Recognition of a PIN domain nuclease by a helical minibinder

The surface covered by the binder was a largely helical face of a PIN domain nuclease from Eggerthellaceae, with nonpolar side chains at its center and charged and polar ones around the rim. All structures and outcomes described here were computed, and no affinity was measured.

Target sequence: MGALVDTNVVIDALADRGEWADDAKSLLFLASQGKAHLAVSGSTLTDIYYLVNRYVYHDKARSLQVVSILLDSLSVADVGFGECLRGAHSGIRDFEDAVVAEAARRAGLDYIVTRNERDYRGSEVPVISPGAYLKKLLG

Starting binder, 92 residues: SGAEFARERAAKLGRLRTQASDLRSLIAQIDAVDHPDFDRDKAKAQSYLAQTEALIKNAEDSGEIPVIPRPLSMQALLLVDASEKKIREFLQ

Predicted starting complex, target first:
Amino acid sequence: MGALVDTNVVIDALADRGEWADDAKSLLFLASQGKAHLAVSGSTLTDIYYLVNRYVYHDKARSLQVVSILLDSLSVADVGFGECLRGAHSGIRDFEDAVVAEAARRAGLDYIVTRNERDYRGSEVPVISPGAYLKKLLG
Amino acid sequence: SGAEFARERAAKLGRLRTQASDLRSLIAQIDAVDHPDFDRDKAKAQSYLAQTEALIKNAEDSGEIPVIPRPLSMQALLLVDASEKKIREFLQ
Repeated sequence: MGALVDTNVVIDALADRGEWADDAKSLLFLASQGKAHLAVSGSTLTDIYYLVNRYVYHDKARSLQVVSILLDSLSVADVGFGECLRGAHSGIRDFEDAVVAEAARRAGLDYIVTRNERDYRGSEVPVISPGAYLKKLLG
Repeated sequence: SGAEFARERAAKLGRLRTQASDLRSLIAQIDAVDHPDFDRDKAKAQSYLAQTEALIKNAEDSGEIPVIPRPLSMQALLLVDASEKKIREFLQ
């Protein structure tokens, strides 16, 4: 069983952001232990670098360290021509979210983990909250 | 190739040294605040730092590419981020 985590879930963990931070941190830690198969899209990694550099660290070396740690523990769902083309004709409202959903589908992932489930309305891949997915992994 | 080995070793050591630097910086920030709310954060940071420094020393002594434990790196990252945020909010 595997899932794509969207950008906000990763940032919630890294920035200790709000009520979702603890669940997001637990998911990333399980992935680092090899106890969860989590993926990010390729575009998510560049977004994470940008956001942590601009709003958290203001430091390239620390921001690249985050990318390295994520690449060690998470898989990357590829985004190519097909994902962009299918995303452009998707029923999902935001193009970026549509591309993320297509990357998850192509990678054969079982879920998209997000705290904004409505953003992925119309996704062929099931959508689940961080807390609900964590409960599913822990039994 | 020997060039690929050297690049990978340098990259992995660089990551460990950045991790150690971040943990040392956190410990220094906690010491400056000097408040018991950070005692557990400091104990964790000291433990992760000791493990990180041992990995650096082992790689330096052996000449080998260090194996960076993924749970250690993830926990160090999450601790540093959470504790530094907690310090900023405490000082406001």

The binder initially laid helix 3 across this face, where its Met74, Leu77 and Leu78 met a patch that included target Leu14, Leu28, Val66 and Ile69. Helix 1 ran alongside target Arg62, Gln65, Ser68 and Asp72. Each design was made by mutating the best design so far and was compared with it.

Design 1. Following R15F and M74I, the predicted complex was far less stable. Binder Arg15, in helix 1, had formed a salt bridge with target Asp72 and a hydrogen bond to the backbone of Gln65, while binder Met74 had rested against target Leu28, Ser32 and Ile69. Phenylalanine cannot pair with a carboxylate, and branched isoleucine lacks methionine's reach. Either change could have mattered, but the binder found no dependable placement, and both were dropped.

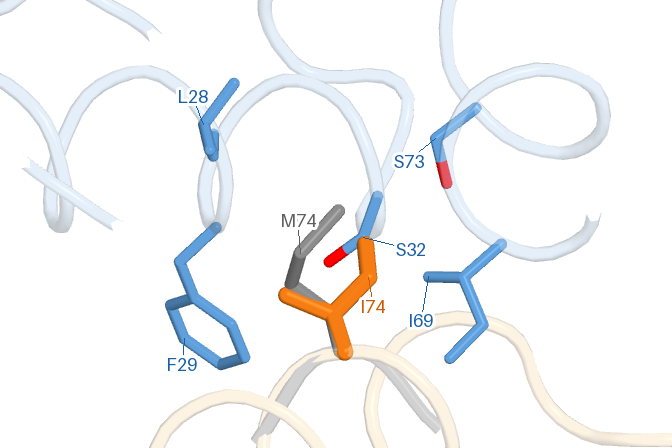
M74I overlaid on the earlier pose near target Leu28, Ser32 and Ile69, with the old side chain in gray, the new one in orange and target residues in blue. Dashes in these pictures mark polar contacts in a single prediction; some don't hold up in repeat predictions, and the text doesn't count them.

Design 2. With R15Y and L78M, the target was predicted to be held far more weakly. Tyrosine again removed the positive charge facing target Asp72. In helix 3, methionine replaced a leucine that had touched target Ala13 and Lys25. The lost salt bridge was a plausible cause, although the new contacts were too uncertain to read.

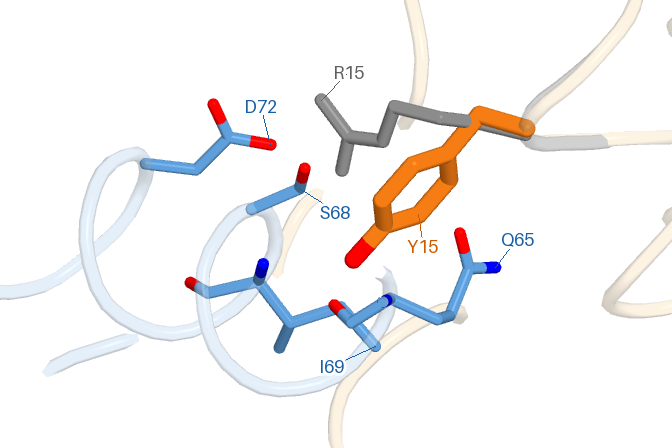
R15Y overlaid on the earlier pose, with target Gln65, Ser68 and Asp72.

Design 3. Following A82L and K85A, the binder was expected to bind far more weakly. Both positions lay late in helix 3, against the target loop residue Asp16, whose backbone had been hydrogen-bonded to binder Lys85. Leucine may have crowded the loop, and alanine could not replace the lysine's bond. No reliable arrangement emerged to distinguish these possibilities.

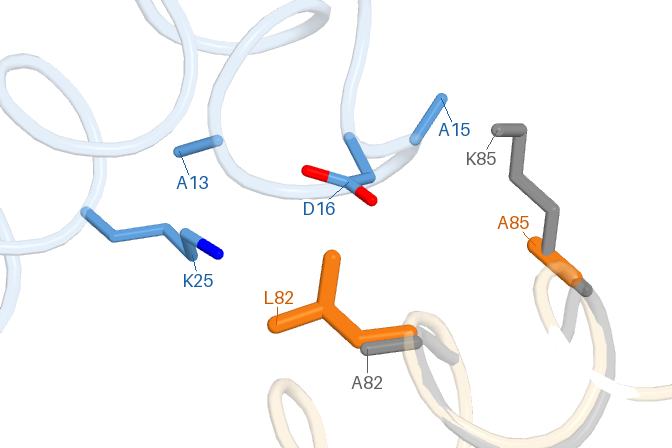
A82L and K85A beside target Ala15, Asp16 and Lys25.

Design 4. When P71L and L78Q were modeled, the complex was greatly destabilized. Binder Pro71, near the start of helix 3, had fitted against target Ser32 and Gln33. Leucine gave up its rigid ring, while glutamine at binder position 78 brought a polar amide to a nonpolar contact. Both were possible liabilities, but the docking was too uncertain to confirm either.

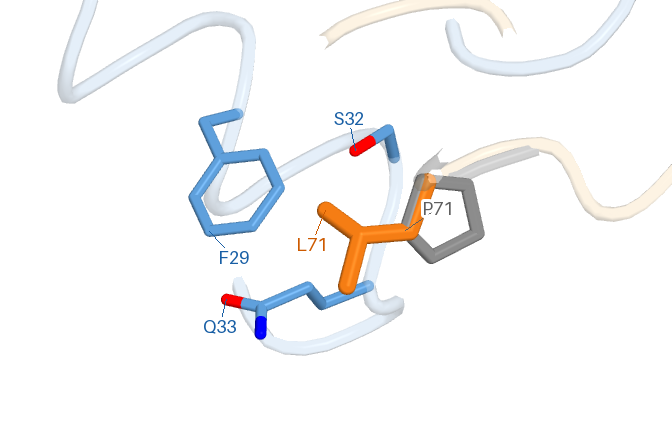
P71L overlaid on the earlier pose, with target Phe29, Ser32 and Gln33.

Design 5. With Q19Y and R70Y in place, predicted binding was far weaker than for the best design so far. Binder Gln19, in helix 1, had only grazed target Gln65, whereas binder Arg70, in helix 3, had lain against target Ser32 and Asp72. A flexible cation may have suited that polar edge better than a ring, though the model settled on no clear binding mode.

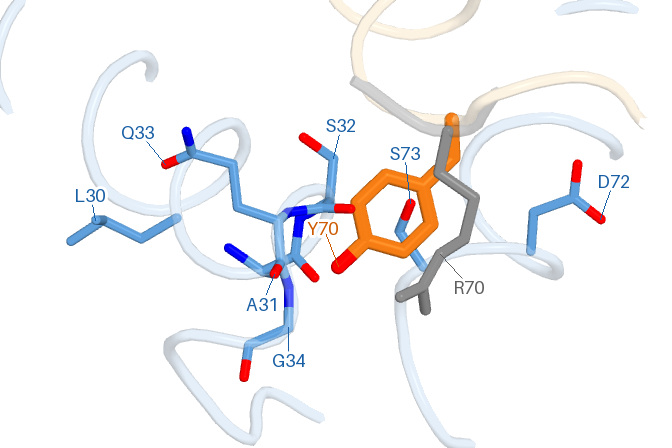
R70Y overlaid on the earlier pose, with target Ser32, Gln33 and Asp72.

Design 6. Following Q19E and L78V, the computed complex was much less stable. Glutamate added negative charge to the binder helix that faced target Asp72. Valine, shorter than leucine and less suited to a helix, may have fallen short of target Ala13 and Lys25. Without a trustworthy pose, both explanations remained conjecture.

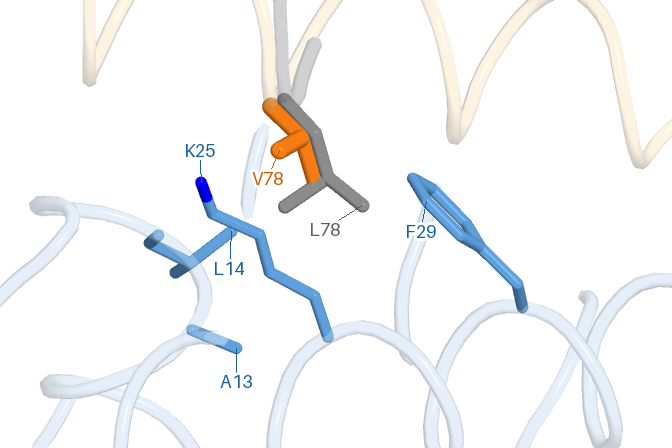
L78V near target Ala13, Leu14 and Lys25.

Design 7. With A6E and A59G, the target was predicted to be held about as tightly as before. These binder positions, in helices 1 and 2, made no lasting contact with the target before or after mutation. Elsewhere, binder Asp81 and Lys85 lost their packing against target Leu14 and Asp16, respectively, at no evident cost. The mutations were not kept.

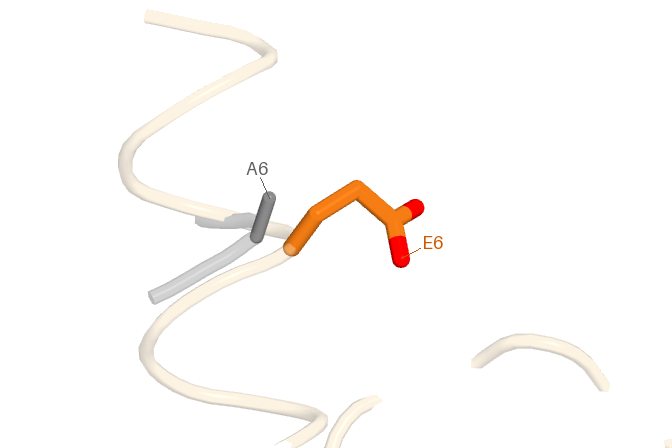
A6E, with no target residue near enough to be drawn.

Design 8. Following R15S and Q19T, the binder was expected to bind far more weakly. Binder Ser15 merely brushed target Gln65, giving up the arginine's hydrogen bond, its contact with Ser68 and its salt bridge to Asp72. Binder Thr19 gained a hydrogen bond to target Gln65, and binder Asp81 a salt bridge to target Arg62, but these did not compensate. Together with designs 1 and 2, this suggested that position 15 needed a long, positive side chain.

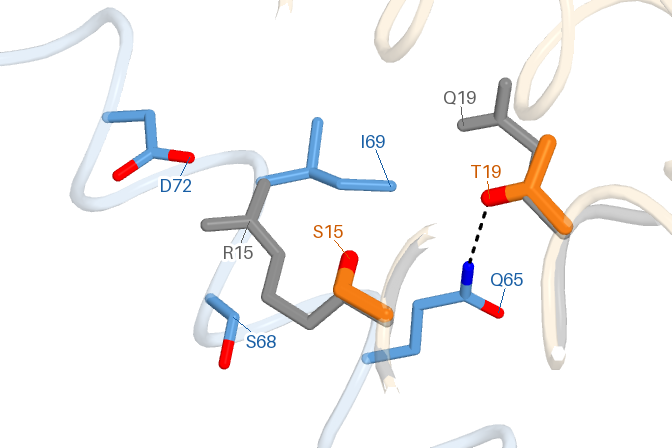
R15S and Q19T opposite target Gln65, Ser68 and Asp72.

Design 9. When Q19K and A82F were modeled, the complex was strongly destabilized and its geometry became uncertain. Lysine put a charge where the binder had scarcely reached target Gln65, and phenylalanine put a large ring where alanine had met target Asp16. As in design 3, there may have been too little room beside the loop.

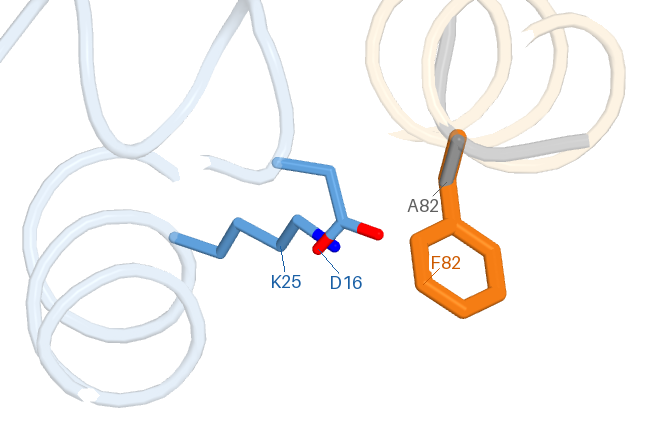
A82F overlaid on the earlier pose, with target Asp16 and Lys25.

Design 10. With D22P and R70F in place, predicted binding was far weaker. Binder Asp22 had formed a salt bridge with target Arg62. Proline removed that charge and was liable to distort helix 1, while phenylalanine removed the binder's cation near target Ser32 and Asp72. No credible pose was available to apportion the loss.

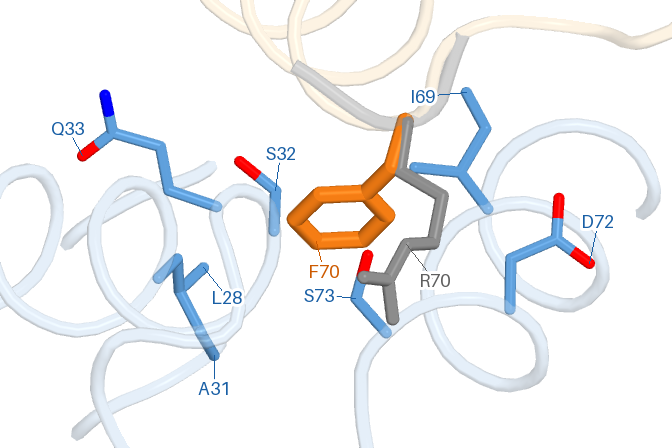
R70F overlaid on the earlier pose, with target Ser32, Ile69 and Asp72.

Design 11. Following M74F and L78Q, the predicted complex was far less stable. A rigid ring may have fitted poorly where the binder's pliable methionine had lain among target Leu28, Ser32 and Ile69. Glutamine again made binder position 78 polar, as in design 4. The resulting interface could not be placed with confidence.

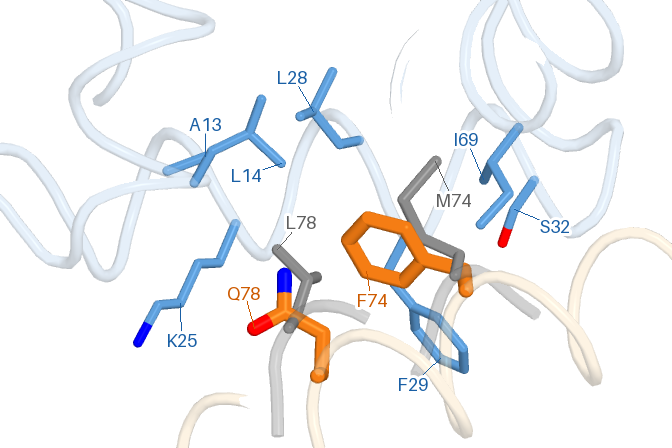
M74F and L78Q facing target Ala13, Lys25, Leu28 and Ile69.

Design 12. With A6E and A28D, the target was expected to be held about equally tightly. Both mutations added negative charge to binder helix 1 at sites that stayed clear of the interface, which probably explained their lack of effect. The starting binder remained the best design so far.

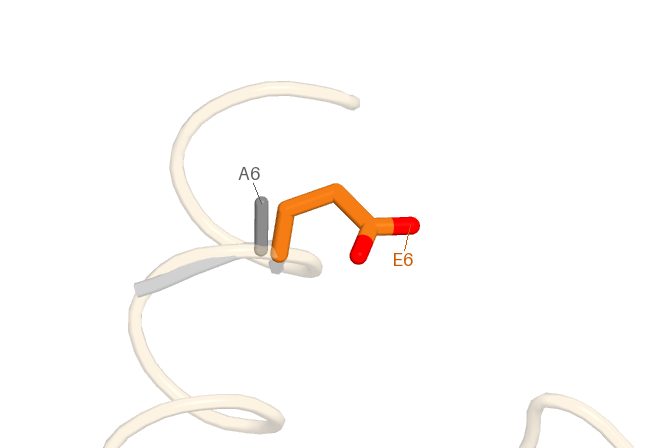
A6E, with no target residue in close range.

Design 13. Following T18M and L78F, the binder was predicted to bind more strongly. In helix 1, Met18 kept the threonine's contact with target Gln65 and extended to Ala61. Binder Phe78 retained target Ala13 and Lys25 and also reached Leu28. Binder Arg70 gained a hydrogen bond to the backbone of target Ser32, while binder Lys85 lost its packing against target Asp16. Broader nonpolar contact probably underlay the gain, though neither mutation was tested alone. Both were carried forward.

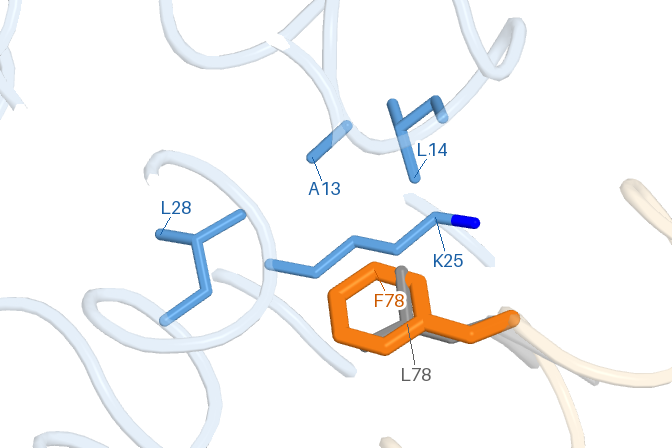
L78F among target Ala13, Leu14, Lys25 and Leu28.

Design 14. When Q19M and S73Q were modeled, the complex was greatly destabilized. Methionine replaced the polar binder residue that skimmed target Gln65, and glutamine lengthened a helix 3 serine that had touched target Ile69. The old contacts did not explain the result, and the new ones were unreliable. Design 13 remained the best design so far.

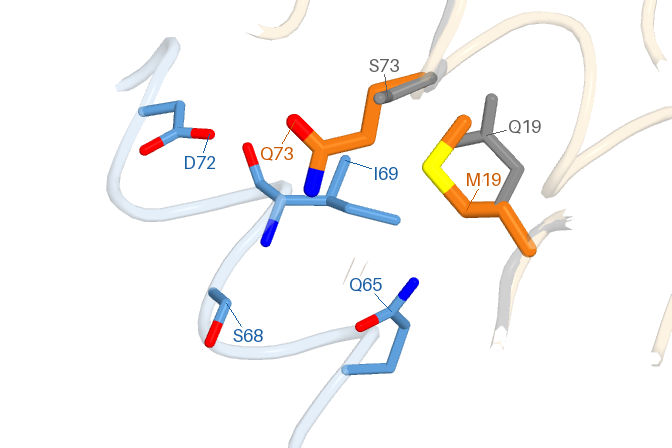
Q19M and S73Q overlaid on the earlier pose, with target Gln65, Ile69 and Asp72.

Design 15. With S73Q and D81N in place, predicted binding was far stronger. Binder Gln73 stayed against target Ile69 and was long enough to hydrogen-bond to Asp72. Binder Asn81, also in helix 3, preserved the aspartate's hydrogen bond and contact with target Tyr57 and added a bond to the backbone of Leu14. An amide can donate hydrogen bonds where a carboxylate only accepts them, which may have suited this site. The shares of the two mutations were unknown, and both were kept. The presence of S73Q here cast suspicion on Q19M in design 14.

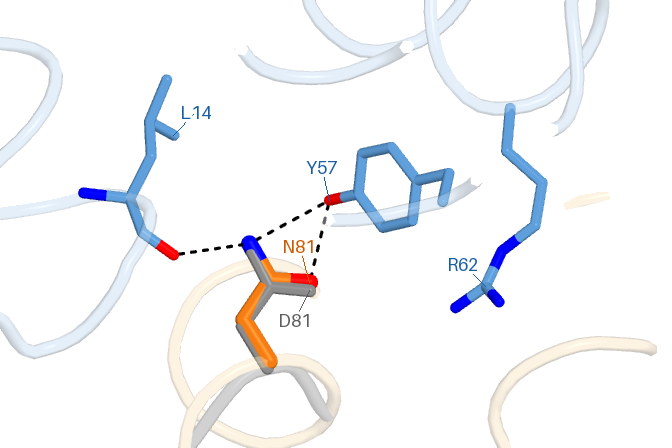
D81N beside target Leu14, Tyr57 and Arg62.

Design 16. Following D22A and Q73K, the computed complex was far less stable than that of design 15. Binder Ala22 lost the salt bridge to target Arg62 and made no replacement contact. Binder Lys73 still touched target Ile69 and now formed a salt bridge with Asp72, but binder Arg15 lost contact with target Ser68. Leaving Arg62 without this partner may have been costly, or the lysine may have competed with Arg15 for Asp72.

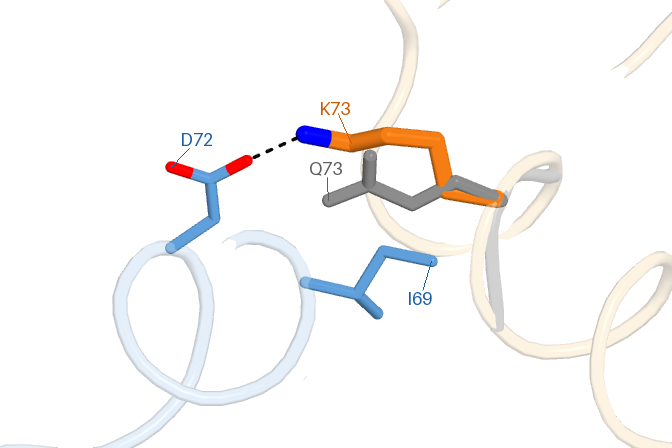
Q73K next to target Ile69 and Asp72.

Design 17. With P71N and F78Y, the target was predicted to be held far more weakly. Binder Asn71 kept only target Phe29, losing the proline's contacts with Ser32 and Gln33. Binder Tyr78 gained a hydrogen bond to the backbone of target Lys25 but no longer met Leu28. Elsewhere, binder Met74 reached target Phe29, and binder Lys85 lost a bond to the backbone of target Ala15. The gains apparently did not repay the loss of close fit.

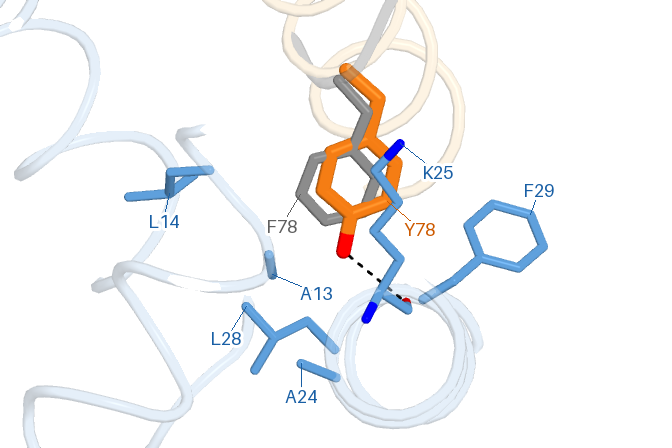
F78Y among target Ala13, Lys25, Leu28 and Phe29.

Design 18. Following D22W and Q73A, the binder was expected to bind about as strongly as before. Binder Trp22 exchanged the salt bridge for broad contact with target Arg62, Gln65 and Ile69. Binder Ala73 still touched target Ile69 but lost the hydrogen bond to Asp72. Neither polar interaction was therefore indispensable, perhaps because the large ring compensated as Ala22 could not. The mutations were not adopted.

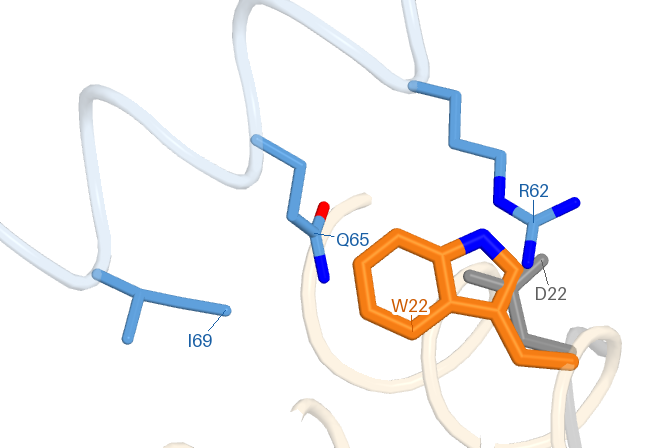
D22W against target Arg62, Gln65 and Ile69.

The best design overall was design 15, which carried T18M, S73Q, L78F and D81N. Its interface was modeled with confidence, and its predicted binding was far stronger than that of the starting binder.

Final binder: SGAEFARERAAKLGRLRMQASDLRSLIAQIDAVDHPDFDRDKAKAQSYLAQTEALIKNAEDSGEIPVIPRPLQMQALFLVNASEKKIREFLQ

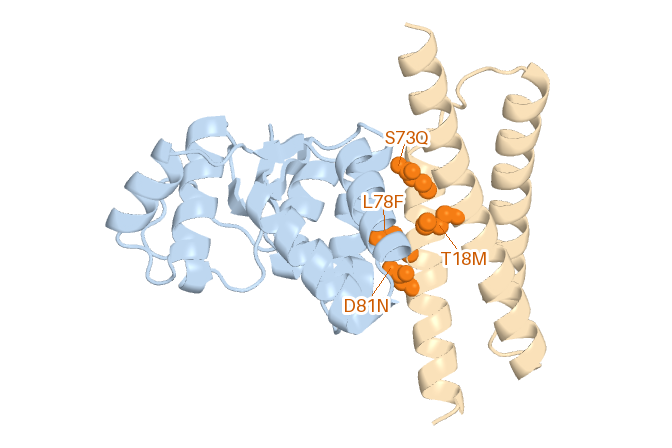
The final complex, with the target in pale blue, the binder in pale orange and the side chains that differ from the start as orange spheres.

The predictions favored a nonpolar center on binder helix 3, with Met74, Leu77 and Phe78 covering target Leu14, Leu28, Val66 and Ile69, and with Pro71 against target Phe29, Ser32 and Gln33. On helix 1, they favored Met18 near target Ala61 and Gln65, and either an acid or a broad aromatic ring at position 22, opposite target Arg62. At the rim, they favored binder Arg15 and Arg70 near target Asp72, an amide at binder position 81 for target Tyr57 and the Leu14 backbone, and binder Ala82 and Lys85 beside the Asp16 loop. Glutamine served at binder position 73, although alanine was tolerated alongside Trp22.

The predictions disfavored replacing binder Arg15, Gln19, Arg70, Pro71 or Met74, placing a short or polar side chain at position 78, and adding bulk at position 82. Because every mutation was tested with a partner, these preferences remained inferences about individual positions.